The target is TPR repeat-containing protein 08 from Orientia tsutsugamushi.

Target sequence: MLPLILISRIKYKPDLAEAYMNKGNVLNELGQHQEAIKKFNLAIKYKPGLIAPYIRDILKKLEMQ

Starting nanobody, numbered sequentially along its chain: EVQLVESGGGVVQPGGSLRLSCAASGFTFSDYFLYWYRQAAGIERELIASIADDGSTEYVKSVKGRFTISRDNSENTMYLQMNSLRAEDTGLYYCATRRPFTLGRSSKRHWGQGTLVTVSS

Predicted structure:
Amino acid sequence: MLPLILISRIKYKPDLAEAYMNKGNVLNELGQHQEAIKKFNLAIKYKPGLIAPYIRDILKKLEMQ
Amino acid sequence: EVQLVESGGGVVQPGGSLRLSCAASGFTFSDYFLYWYRQAAGIERELIASIADDGSTEYVKSVKGRFTISRDNSENTMYLQMNSLRAEDTGLYYCATRRPFTLGRSSKRHWGQGTLVTVSS
């Protein structure tokens, strides 16, 4: 049971897996696909079941390049 | 309500410099990723620079070494310092922001109205 203040701060402060996801998205949009793949794989490593559905198609497309 | 207002655009000769500003309101500025996009005529809007909530930056190849994105969280303002400007840098420059991805929550990108940069001899 989290305090209300902590719950509010958690909503706006992504954990490590979400941070890697966000950095991967930026790198991918910038065309830096190899670096994006590295960040996405780190995100999956830390939260595999929760992260993979959001980026599976992105990773497949990038790895085919 | 999220508001982003760009300023600092203008006409400049090749090799010149401009500094763009993006004044932000309506959200907790320090928690958000911030972006500069540009749009040349007939081309889709492209991401050119980003600055994360932790201050880390990324650039598209064509501007790296010439442009510097920065943020001042105490003033709720993001900047783009543009040096060594070229004709191909001409376009409408947009700031954008988005809350970082959080599982179970969608977030949408918010856009400014744009400021025009013309690099012309």

All structures and binding outcomes here are computed predictions, with no experimental measurement behind them.

## Ser56 and Arg109

Were the binder to carry Ser56→Asp and Arg109→Tyr, how would it fare? Its predicted binding is on par with the starting nanobody, which remains the parent sequence. In CDR2, Asp56 turns a hydrogen bond with target Lys23 into a salt bridge, while in CDR3, Tyr109 gives up the bridge to target Glu29. The effects may cancel, or both may be small.

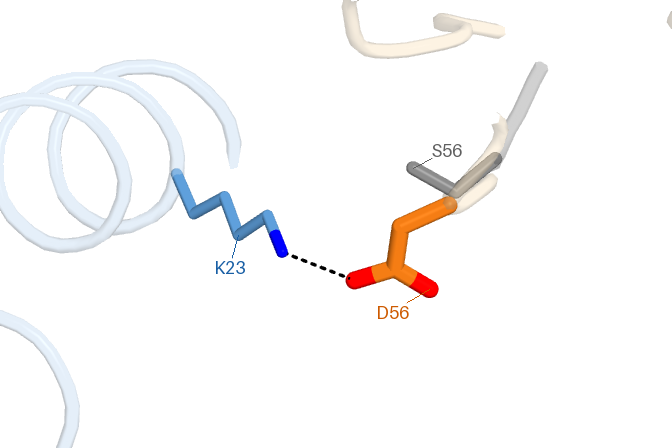
Ser56→Asp beside target Lys23, with the old side chain gray, the new one orange and the target blue. Dashes in these pictures mark polar contacts in a single prediction; the text follows the consensus of the predictions, so the two can differ.

## Ser50 and Arg99

Does combining Ser50→Ile with Arg99→Trp help, hurt or make no difference? It hurts predicted binding. In the parent sequence, Ser50 rests against target Val26, and Arg99 has no steady partner. The variant cannot be placed reliably on the target, so contacts cannot explain the decline.

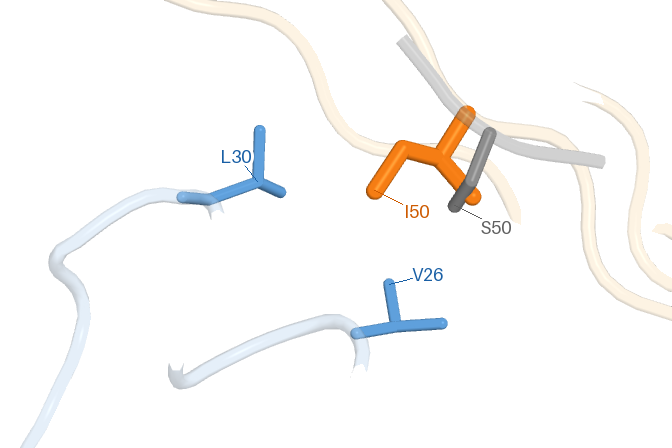
Ser50→Ile with target Val26 and Leu30.

## Pro100 and Leu103

With Pro100→Tyr and Leu103→Tyr, is binding expected to be tighter or looser? Neither, so the parent sequence stays. Tyr100 only grazes the target, much as proline does. Tyr103 still meets target Leu50 but loses Ile51 and the backbone hydrogen bond to Glu18, with no evident net cost.

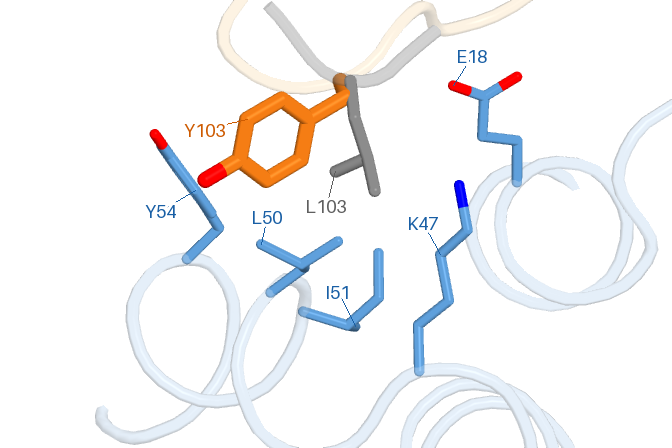
Leu103→Tyr with target Glu18, Leu50, Ile51 and Tyr54.

## Phe33 and Ser56

How does predicted affinity change with Phe33→Tyr and Ser56→Asp? It rises, and this variant becomes the parent sequence. Tyr33 in CDR1 keeps an aromatic ring against target Asn22 and Val26. Binder Asp56 and Glu58 now form salt bridges with target Lys23 in place of binder Asp54, and the backbone of binder Gly104 gains a hydrogen bond to target Tyr54. Neither edit is tested alone, so the credit belongs to the pair.

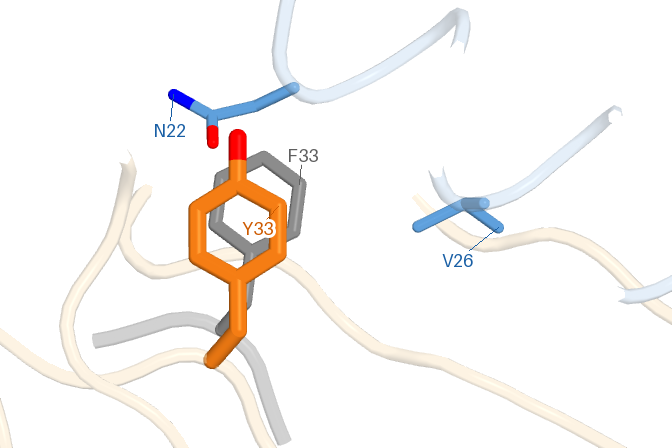
Phe33→Tyr with target Asn22 and Val26.

## Leu103

After Leu103→Ile, does predicted binding go down? No, it stays level, and the parent sequence is unchanged. Isoleucine keeps the backbone hydrogen bond to target Glu18 and the contact with Leu50, while trading Tyr54 for Ile51. This hydrophobic patch seems to accept either isomer.

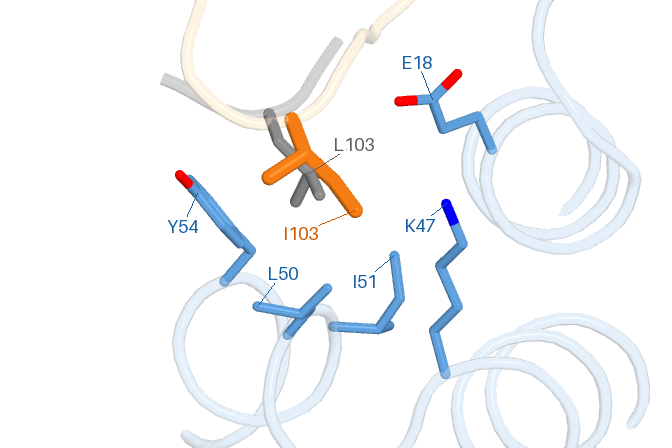
Leu103→Ile with target Glu18, Leu50, Ile51 and Tyr54.

## Phe101

How would a binder carrying Phe101→Ile compare with the parent sequence? It is predicted to bind about as well, and Phe101 stays. Isoleucine preserves the contact with target Met21 and the backbone hydrogen bond to Asn22. Target Tyr54 loses both the ring contact and its bond to binder Gly104, suggesting that these are dispensable.

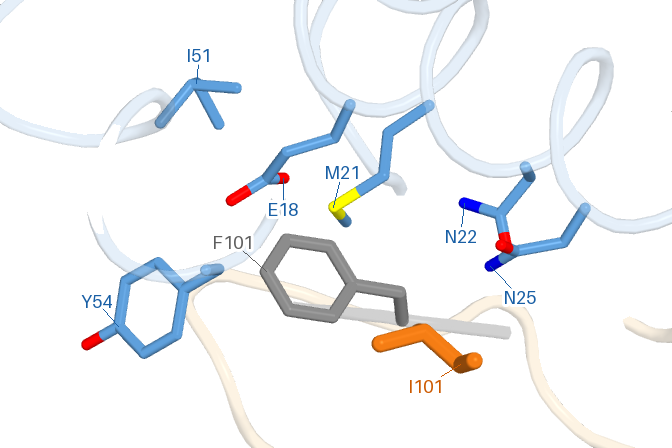
Phe101→Ile with target Met21, Asn22 and Tyr54.

## Tyr59

Is Tyr59→Phe helpful, harmful or neutral? It is neutral in the predictions and is not kept. This CDR2 residue hydrogen-bonds to target Gln32 through its backbone, so the bond survives removal of the side-chain hydroxyl.

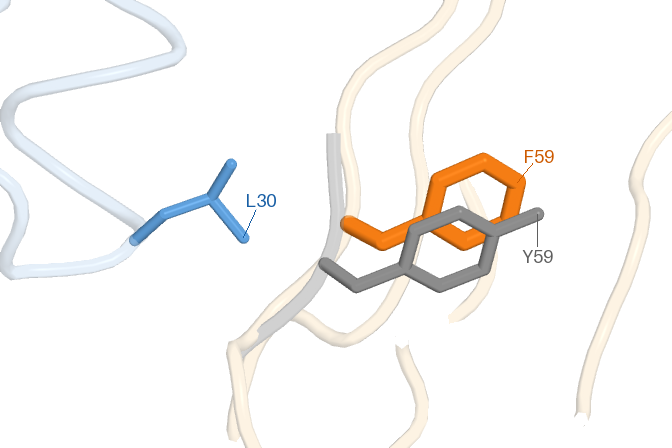
Tyr59→Phe near target Leu30.

## Arg98

Would Arg98→Gly tighten or loosen modelled binding? Neither, and Arg98 is retained. The arginine only brushes target Asn22 and Asn25, so there is probably little to lose when glycine leaves them untouched.

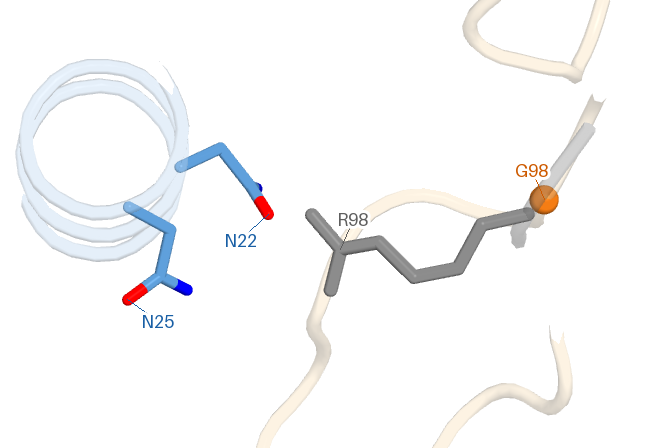
Arg98→Gly with target Asn22 and Asn25.

## Asp56

What happens to predicted affinity with Asp56→Ile? It falls, so Asp56 stays. The salt bridge to target Lys23 gives way to a glancing contact. Aspartate and serine can both engage the lysine's charged tip, whereas isoleucine offers no polar group, a likely reason for the drop.

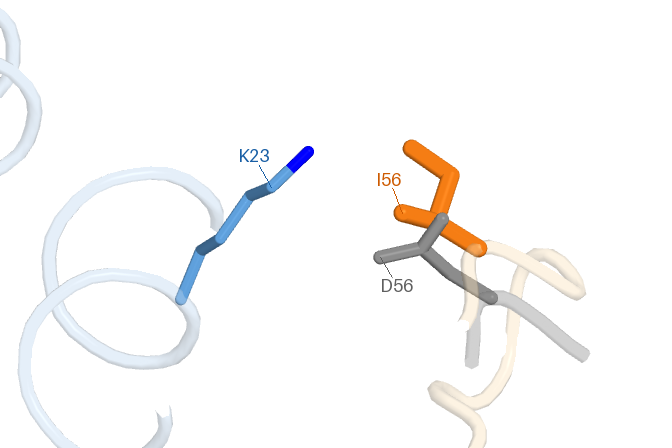
Asp56→Ile beside target Lys23.

## Glu58 and Leu103

Does computed binding weaken after Glu58→Asp and Leu103→Ile? No, it strengthens, and both edits enter the parent sequence. The shorter Asp58 keeps the salt bridge to target Lys23 and the contact with Val26, but no longer reaches Leu27. Ile103 lies against target Glu18, Leu50 and Ile51. Because Leu103→Ile alone is neutral, the gain appears to need Asp58, although the contacts do not show why.

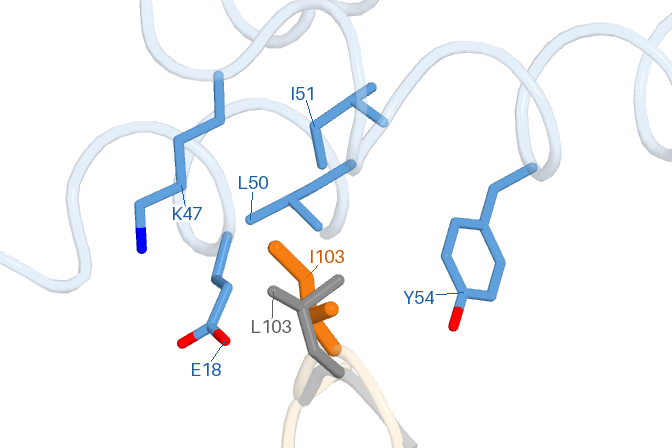
Leu103→Ile among target Glu18, Leu50, Ile51 and Tyr54.

## Ser50 and Arg109

If the binder carried Ser50→Thr and Arg109→Ser, how would it do? It is expected to roughly match the parent sequence, which stands. Threonine, still small and polar, maintains contact with target Val26. Ser109 loses the salt bridge to target Glu29, making this another step in which that bridge goes without a net penalty.

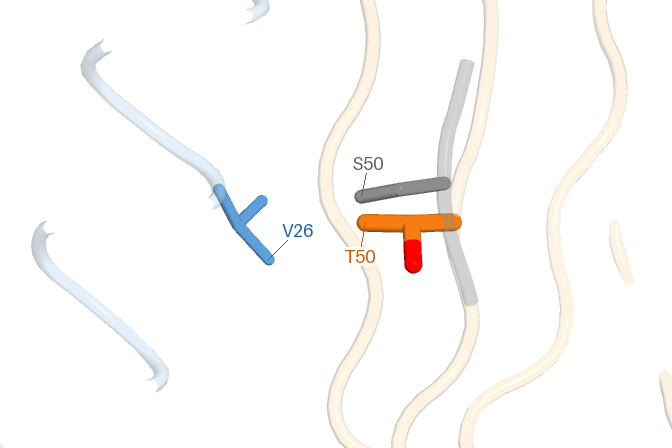
Ser50→Thr beside target Val26.

## Tyr59 and Thr102

Do Tyr59→Arg and Thr102→Val help, hurt or change little? They change predicted binding little, and neither is kept. Arg59 preserves the backbone hydrogen bond to target Gln32. Valine, similar in shape to threonine, likewise sits against target Glu18.

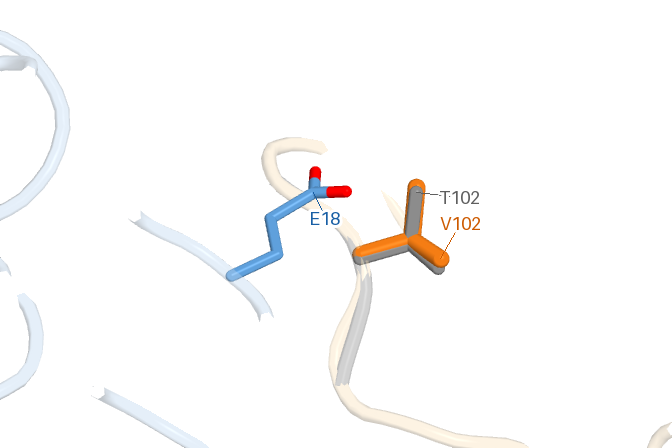
Thr102→Val beside target Glu18.

## Asp58

Is the Asp58→Trp variant predicted to bind more tightly or more loosely? More tightly, and it becomes the parent sequence. Tryptophan gives up a salt bridge but spreads its large ring across target Lys23, Val26, Leu27 and Leu30. Binder Asp54 resumes its bridge to that lysine, and binder Asp31 gains one to target Lys13. Covering this largely hydrophobic helix face while neighbors satisfy the charge plausibly explains the gain.

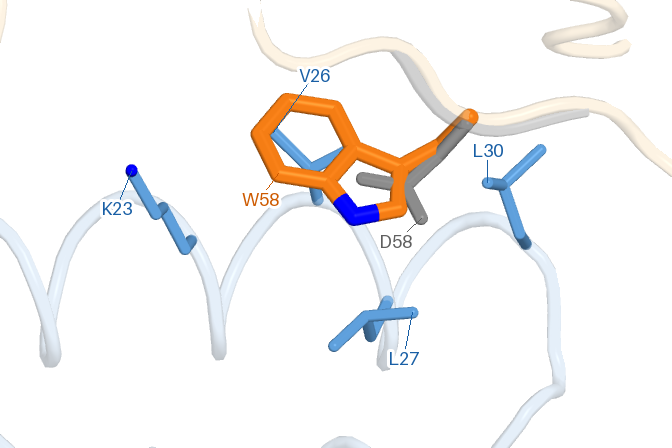
Asp58→Trp with target Lys23, Val26, Leu27 and Leu30, the old binder overlaid on the new pose.

## Asp31 and Ser50

How does predicted affinity respond to Asp31→Glu and Ser50→Asn? It falls, and both edits are dropped. Despite keeping the charge, Glu31 loses the salt bridge to target Lys13. Asn50 presses more closely on target Val26, which loses contact with binder Trp58. A mismatch in reach at position 31 or crowding at position 50 could be responsible.

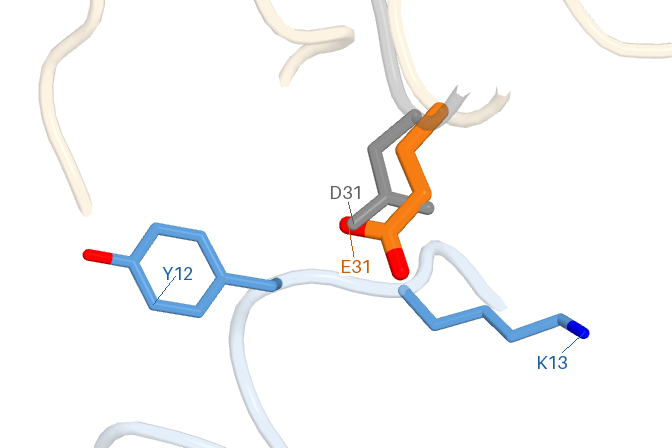
Asp31→Glu with target Tyr12 and Lys13.

## Trp58 and Ile103

After Trp58→Leu and Ile103→Lys, does modelled binding go down? Yes, so the parent sequence stays. Leu58 falls short of target Leu30. Lys103 keeps its backbone hydrogen bond but leaves target Leu50, Ile51 and Tyr54, a surface probably ill suited to a charge. The salt bridges from binder Asp31 and Asp54 also disappear, and neither edit can be singled out.

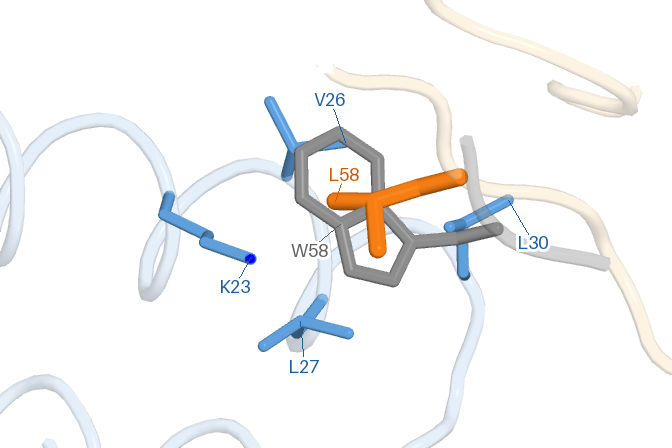
Trp58→Leu with target Lys23, Val26, Leu27 and Leu30.

## Tyr33 and Ile103

Were the binder to carry Tyr33→Ile and Ile103→Ala, how would it fare? Its predicted binding is far worse than that of the parent sequence. Ile33 touches target Asn22 but loses Val26, and Ala103 retains only the backbone hydrogen bond to target Glu18. Shrinking both side chains probably uncovers separate hydrophobic patches at once, though each edit's share is unknown.

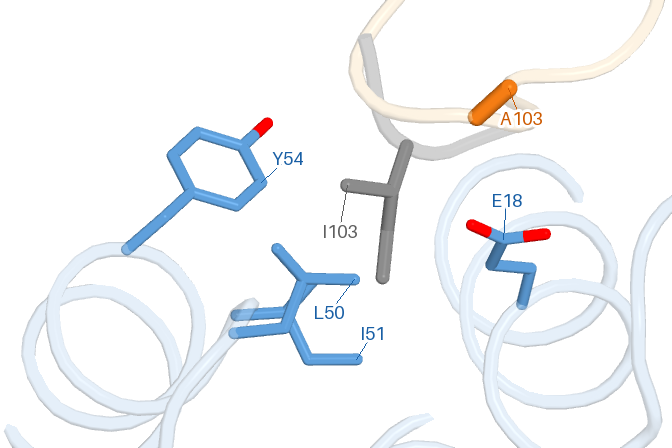
Ile103→Ala with target Glu18, Leu50, Ile51 and Tyr54.

## What does this target want from a binder?

The best design overall carries Phe33→Tyr, Ser56→Asp, Glu58→Trp and Leu103→Ile. It is predicted to bind far better than the start, with moderate confidence in the modelled interface.

Its sequence: EVQLVESGGGVVQPGGSLRLSCAASGFTFSDYYLYWYRQAAGIERELIASIADDGDTWYVKSVKGRFTISRDNSENTMYLQMNSLRAEDTGLYYCATRRPFTIGRSSKRHWGQGTLVTVSS

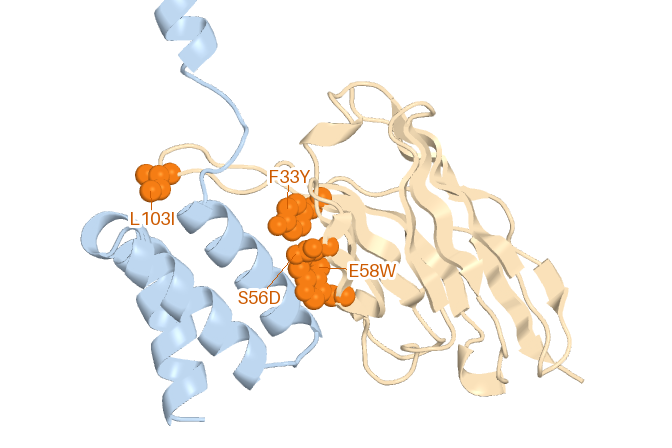
The final complex, with the target pale blue, the binder pale orange and the changed side chains as orange spheres.

The predictions favor covering the target's hydrophobic patches with bulky binder side chains: tryptophan at 58 over target Val26, Leu27 and Leu30, an aromatic ring at 33 against target Asn22 and Val26, and isoleucine or leucine at 103 near target Leu50. They also favor acidic partners for the target's lysines, most clearly binder Asp56 for Lys23, with Asp54 alongside it and Asp31 facing Lys13.

Binder positions 59 and 101 hydrogen-bond through their backbones and tolerate the replacements tried, as do 102 and 109 within paired edits. The predictions disfavor isoleucine at 56. On the less certain evidence of pairs, they also argue against going beyond serine or threonine in size at 50, lengthening Asp31, placing a charge at 103, or trimming the large side chains at 33, 58 and 103.